Engineer: The target is Testis-expressed protein 30: MSHTEVKLKIPFGNKLLDAVCLVPNKSLTYGIILTHGASGDMNLPHLMSLASHLASHGFFCLRFTCKGLNIVHRIKAYKSVLNYLKTSGEYKLAGVFLGGRSMGSRAAASVMCHIEPDDGDDFVRGLICISYPLHHPKQQHKLRDEDLFRLKEPVLFVSGSADEMCEKNLLEKVAQKMQAPHKIHWIEKANHSMAVKGRSTNDVFKEINTQILFWIQEITEMDKKCH

The starting minibinder is: GFTKKQQDLGDDMLQFFIEALGQNGKHLTKKDIDLMWKLILEAMQRAKDKGELDDYIEQTDEAEVSEEHLKVFSKILN

The two are predicted to dock like this:
Amino acid sequence: MSHTEVKLKIPFGNKLLDAVCLVPNKSLTYGIILTHGASGDMNLPHLMSLASHLASHGFFCLRFTCKGLNIVHRIKAYKSVLNYLKTSGEYKLAGVFLGGRSMGSRAAASVMCHIEPDDGDDFVRGLICISYPLHHPKQQHKLRDEDLFRLKEPVLFVSGSADEMCEKNLLEKVAQKMQAPHKIHWIEKANHSMAVKGRSTNDVFKEINTQILFWIQEITEMDKKCH
Amino acid sequence: GFTKKQQDLGDDMLQFFIEALGQNGKHLTKKDIDLMWKLILEAMQRAKDKGELDDYIEQTDEAEVSEEHLKVFSKILN
């Protein structure tokens, strides 16, 4: 086995967040934090598939559940998870990528944009947004883009070209205005749930996972060159 | 009309429903989304008329918000 699965509970106020870590059997250098969207939990098939793929390539992966539609609550929970990894001492990570699906990616973006630069903290290395919900399907004129403009670390968007909550041209315009380095990978004809008529679910997951892994490796290889 | 917070609840409910049905393999057309939005607005109006809409927004446990939204959908879609 290329990794060990560890179930844990992360303190969050008076509550405990359910989480699962995939810990590579090799030396740990970088991790990824992942969470679900507006529905579901940490055990969504794609989140499990992605975490396994990244762990098999030497990356620590934490998935967690925080149910609810209150984005402020989701952000606070995500912050607690990040702080847990940063301060626990149990895993000696050089840095982490924040990520999530749909609403979870919005929470991750908000956490990343509110990291205070007061200590020269470089623990968060980038943001991974899967199906970023840029707008309401019926109200394309109201964009959820304010936090994106404040980001400074690299951002990967993996989005469906037929996503009813993220018009291709609108995301491309928003990304071009971002100060952070960015990459957008479009899954051709995929909707918000990453479904594509005529493609199996596993085929679509494989494309997404490959692009995320490649992007993470590009970032972490650049860190090695700067030693 | 609805306040900003009430509109946000409706938007979040639609997003929740799109994701939940998509995860169960349902293909949603534009007409399906239009119908869901209409039903959400009608349910919100009924709750507002009863004086209950803001109570749903304010009294929902943060950890259980999605379950309360699902209860509203279930009442509509029965």

Analyst: All structures and binding outcomes here are predictions, with no experimental measurement behind them.

Engineer: What does Gln15→Arg do in the binder's first helix?

Analyst: Predicted binding is greatly reduced. Gln15 lies against the target's Ala38, Pro133 and Met165 and hydrogen-bonds to its Ser102. With arginine, the binder cannot be placed reliably, so it is only an inference that the long, charged side chain fits poorly.

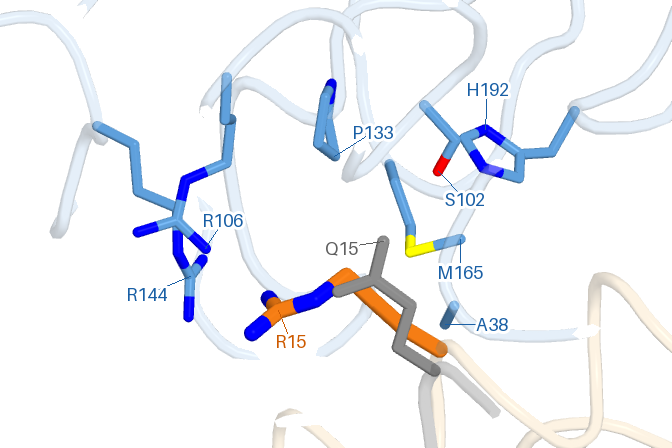
Gln15→Arg, with the old side chain gray, the new one orange and target residues blue, including Ala38, Ser102 and Met165. Dashes in these pictures mark polar contacts in a single prediction; the description keeps to bonds found in a majority of the models.

Engineer: And Gly22→His, further along that helix?

Analyst: Predicted binding is essentially unchanged. Glycine only grazes target Ser193, while histidine rests on it and forms a hydrogen bond. Binder Gln15 and Glu19 lose contacts with target Ala38 and Ser39, which may offset that gain. Glycine stays.

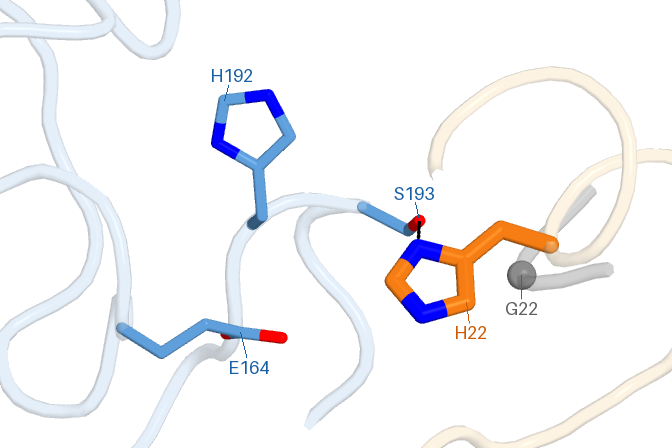
Gly22→His beside target Glu164, His192 and Ser193.

Engineer: What about Glu62→Lys in the third helix?

Analyst: The charge reversal is predicted to be harmless, and is not kept. Glutamate touches target His73, whereas lysine finds no lasting partner, suggesting that this contact is dispensable.

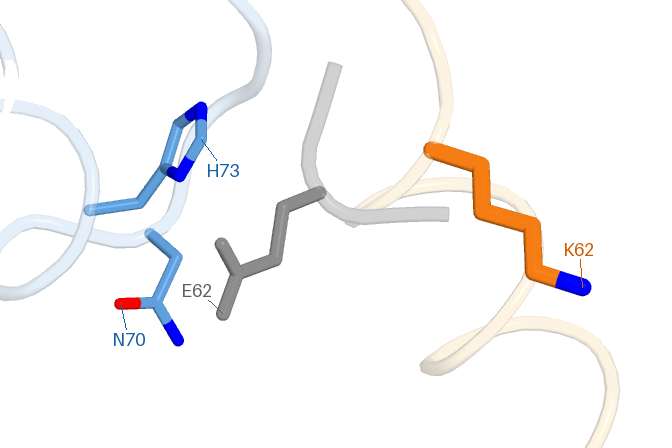
Glu62→Lys with target Asn70 and His73.

Engineer: How does Asp12→Phe fare in the first helix?

Analyst: The predicted effect is strongly positive, and this becomes the baseline. Aspartate touches only Leu69 on the target, while phenylalanine also reaches Ala38 and Met103. These nonpolar side chains probably suit an aromatic ring much better than a carboxylate, which is costly to remove from water.

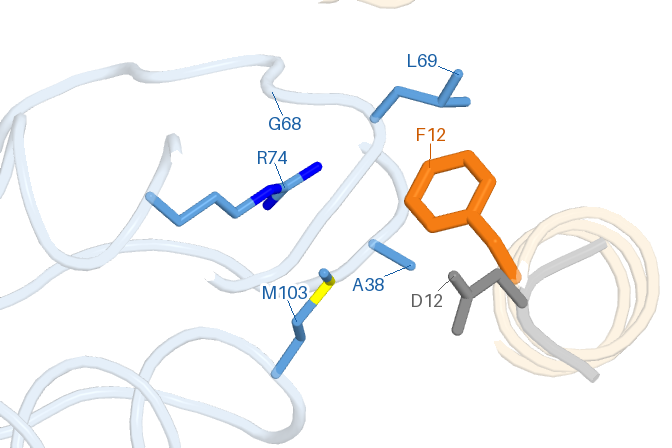
Asp12→Phe among target residues including Ala38, Leu69 and Met103.

Engineer: With Phe12 in the binder, what does Gln15→Asp do?

Analyst: That variant is predicted to bind far worse. Aspartate gives up glutamine's contacts with target Ala38, Ser102 and Met165, instead forming salt bridges to Arg106 and Arg144 and a hydrogen bond to His136. Attractive as those pairings look, they apparently cannot replace the original fit.

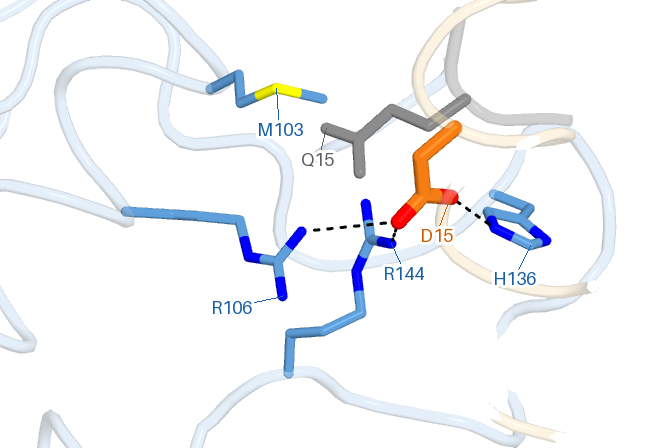
Gln15→Asp with target Arg106, His136 and Arg144, the old binder overlaid on the new pose.

Engineer: And Gln15→Met at the same position?

Analyst: Predicted binding is about the same, so glutamine stays. Methionine loses the hydrogen bond to target Ser102 but keeps Ala38 and Met165 and adds Met103 and Pro133. Taken with arginine and aspartate, this suggests a site that accepts neutral side chains of about glutamine's length.

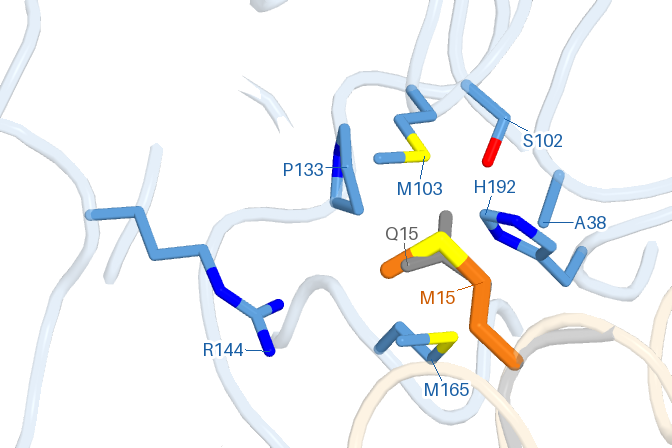
Gln15→Met amid target residues including Ser102, Met103, Pro133 and Met165.

Engineer: What comes of Asp61→Glu in the third helix?

Analyst: The mutation is computed to be neutral and is left out. The charge is preserved, and contact with target Val72 gives way to a backbone hydrogen bond with Asn70, seemingly an even trade.

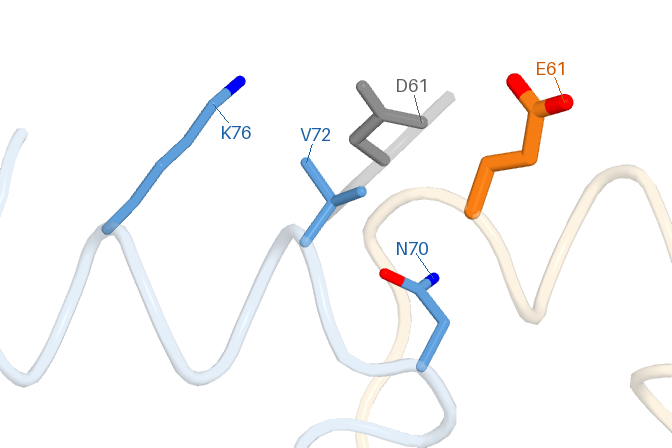
Asp61→Glu near target Asn70, Val72 and Lys76.

Engineer: How about Val65→Ser, in the loop after that helix?

Analyst: Predicted binding is improved, and Ser65 joins the baseline. Valine leans on target Leu69 and makes a backbone hydrogen bond with Lys67, while serine merely brushes Lys67. Those local losses do not explain the gain. The binder may settle differently, since its Phe12, Glu19 and Thr60 pick up target Gly68, Ser193 and Leu69, respectively.

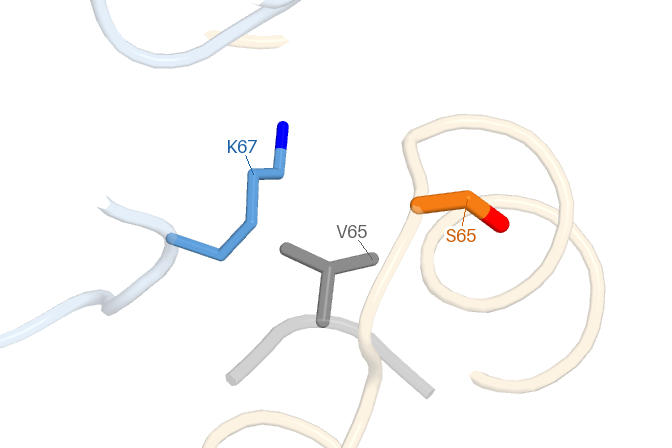
Val65→Ser with target Lys67, the old binder overlaid on the new pose.

Engineer: Back in the first helix, what does Gln23→Met do?

Analyst: It leaves predicted binding about where it was. In this baseline, glutamine only skims target Ser39, Leu44 and Ser193. Methionine sits against Leu44, but that nonpolar contact brings no clear advantage, and glutamine remains.

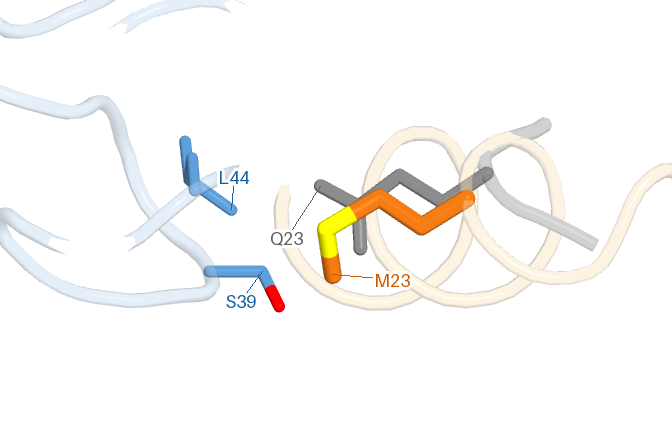
Gln23→Met beside target Ser39 and Leu44.

Engineer: And Asp11→Tyr in the same helix?

Analyst: This step is predicted to be very harmful. Aspartate hardly meets target His136, whereas tyrosine contacts and hydrogen-bonds with both His136 and Gln139. Elsewhere, though, binder Glu19, Asp34 and His69 lose contacts with target Ser193, Lys138 and Lys67. Making room for the ring may disturb the wider interface. Aspartate stays.

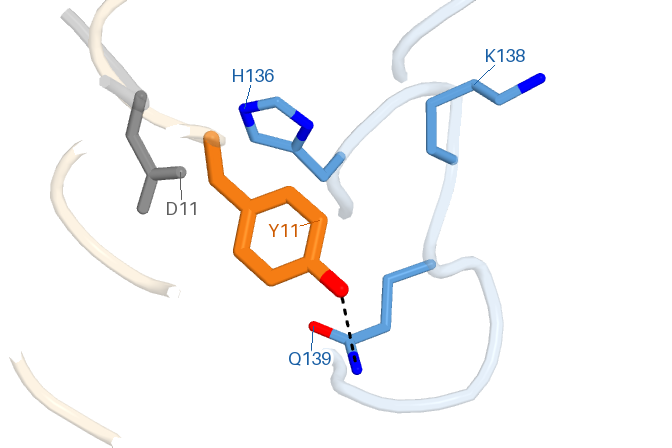
Asp11→Tyr with target His136, Lys138 and Gln139.

Engineer: What happens with Ser66→Asp in the fourth helix?

Analyst: It is computed to be favorable and enters the baseline. Serine hydrogen-bonds to the target's Gly40 backbone and to Lys67. Aspartate keeps the Gly40 bond, forms a salt bridge with Lys67 and rests against Ser39. Giving that lysine a negatively charged partner is a likely source of the gain.

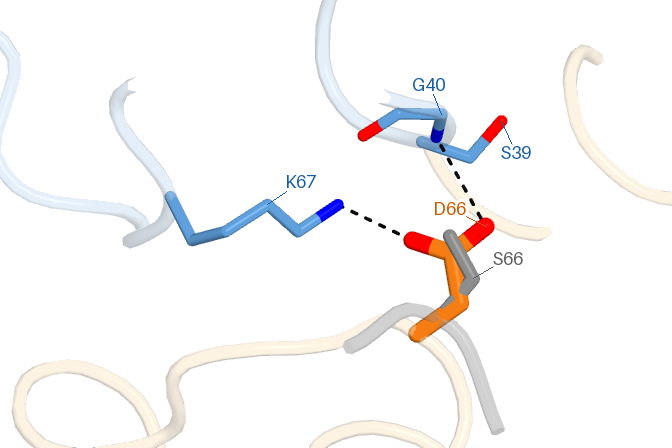
Ser66→Asp with target Ser39, Gly40 and Lys67.

Engineer: How does Glu64→Gln do in the preceding loop?

Analyst: The predicted effect is negligible, and glutamate stays. It has only glancing contact with target Lys15 and Lys67, and glutamine just grazes Lys67, so the charge seems to contribute little.

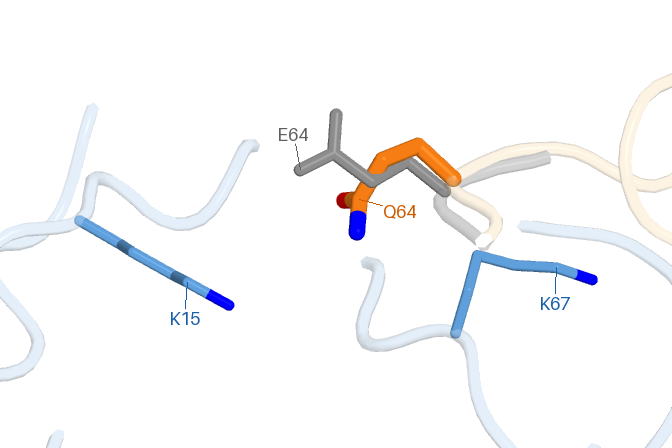
Glu64→Gln near target Lys15 and Lys67.

Engineer: What about His27→Asn, in the loop after the first helix?

Analyst: Predicted binding is effectively unchanged, so histidine is retained. Both residues hydrogen-bond to target Asn191, and losing histidine's contact with Ala195 appears to cost little.

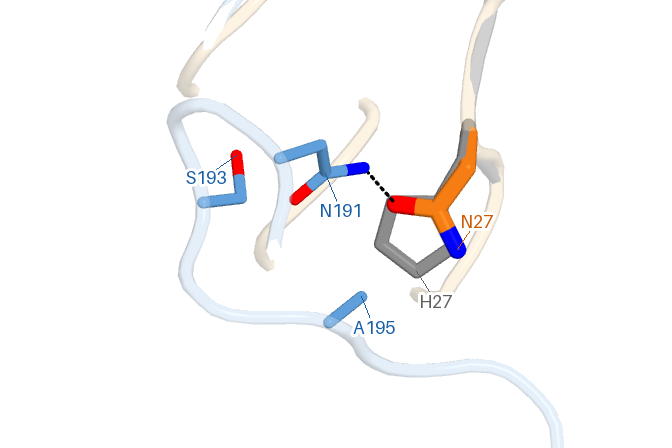
His27→Asn with target Asn191, Ser193 and Ala195.

Engineer: And Glu64→Asp, shortening that loop side chain?

Analyst: It is predicted to be harmless but no help, and is not adopted. Aspartate scarcely reaches target Lys67 and loses glutamate's faint touch on Lys15. As with glutamine, this suggests a position at the margin of the interface.

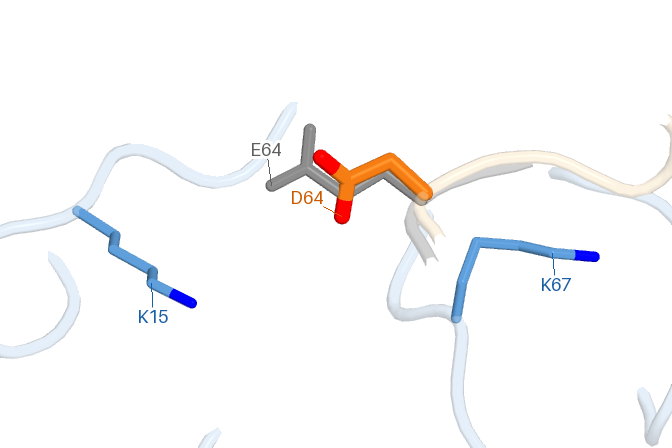
Glu64→Asp near target Lys15 and Lys67.

Engineer: What does Gln23→Arg do in the first helix?

Analyst: The variant is predicted to bind about as well as the baseline, which stands. Glutamine by now hydrogen-bonds to target Ser39 and lies against Leu44, and arginine does both too. Together with methionine, this points to a tolerant position.

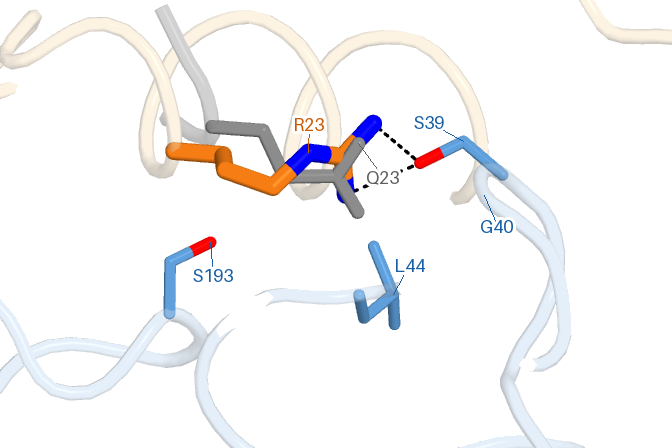
Gln23→Arg with target Ser39, Gly40, Leu44 and Ser193.

Engineer: How does Asp66→Tyr fare in the fourth helix?

Analyst: The predicted effect is strongly negative, so aspartate is kept. Tyrosine loses the salt bridge to target Lys67 and the hydrogen bond to the Gly40 backbone, making only slight contact with Ser39 and Lys67. A bulky ring probably cannot reproduce the short-range bonds that serine and aspartate make here.

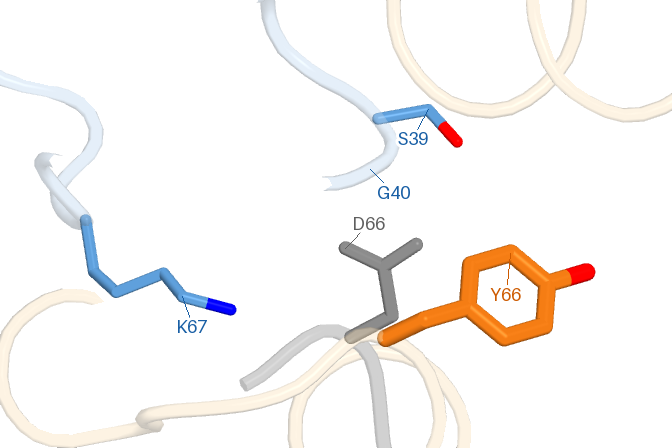
Asp66→Tyr with target Ser39, Gly40 and Lys67.

Engineer: And Glu19→Val in the first helix?

Analyst: That is computed to be highly unfavorable and is dropped. Glutamate nestles against target Gly37, Ala38 and His192, and hydrogen-bonds to Ser102 and the backbone of Ala38 and Ser39. Valine only skims the site. Its short, nonpolar side chain cannot make those bonds, which likely accounts for the loss.

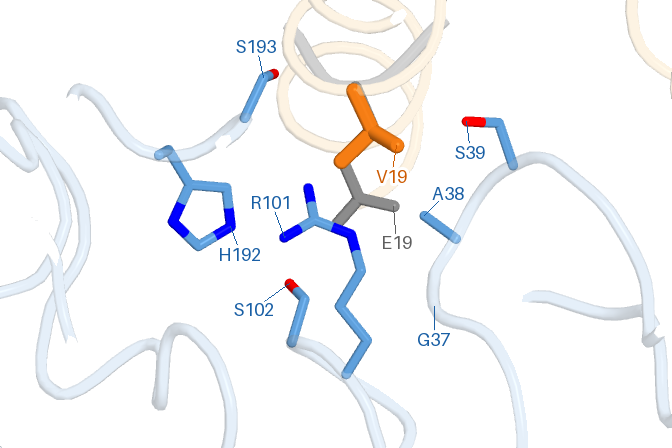
Glu19→Val among target residues including Gly37, Ala38, Ser39, Ser102 and His192.

Engineer: Which design comes out best overall?

Analyst: The one carrying Asp12→Phe, Val65→Ser and Ser66→Asp, which is predicted to bind far better than the start: GFTKKQQDLGDFMLQFFIEALGQNGKHLTKKDIDLMWKLILEAMQRAKDKGELDDYIEQTDEAESDEEHLKVFSKILN

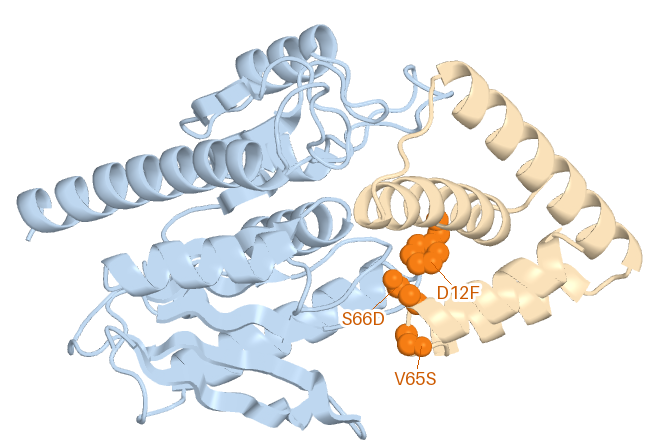
The final complex, with the target pale blue, the binder pale orange and side chains that differ from the start as orange spheres.

Engineer: So what does this target want from a binder?

Analyst: The predictions favor an interface built around the binder's first helix. Position 12 suits a large nonpolar side chain such as phenylalanine, facing target Ala38, Leu69 and Met103. Position 15 takes neutral glutamine or methionine, and position 19 favors glutamate, bonded to target Ser102 and the nearby loop backbone. Beyond that helix, they favor serine over valine at binder position 65, and a short acidic side chain at 66 to pair with target Lys67. Binder positions 22, 23, 27, 61, 62 and 64 tolerate the mutations tried, with no clear benefit.

The predictions argue against charge at binder position 15, valine at 19, and tyrosine at 11 or 66. They also favor judging a mutation by the whole interface, since new hydrogen bonds or salt bridges at one spot can accompany much worse predicted binding.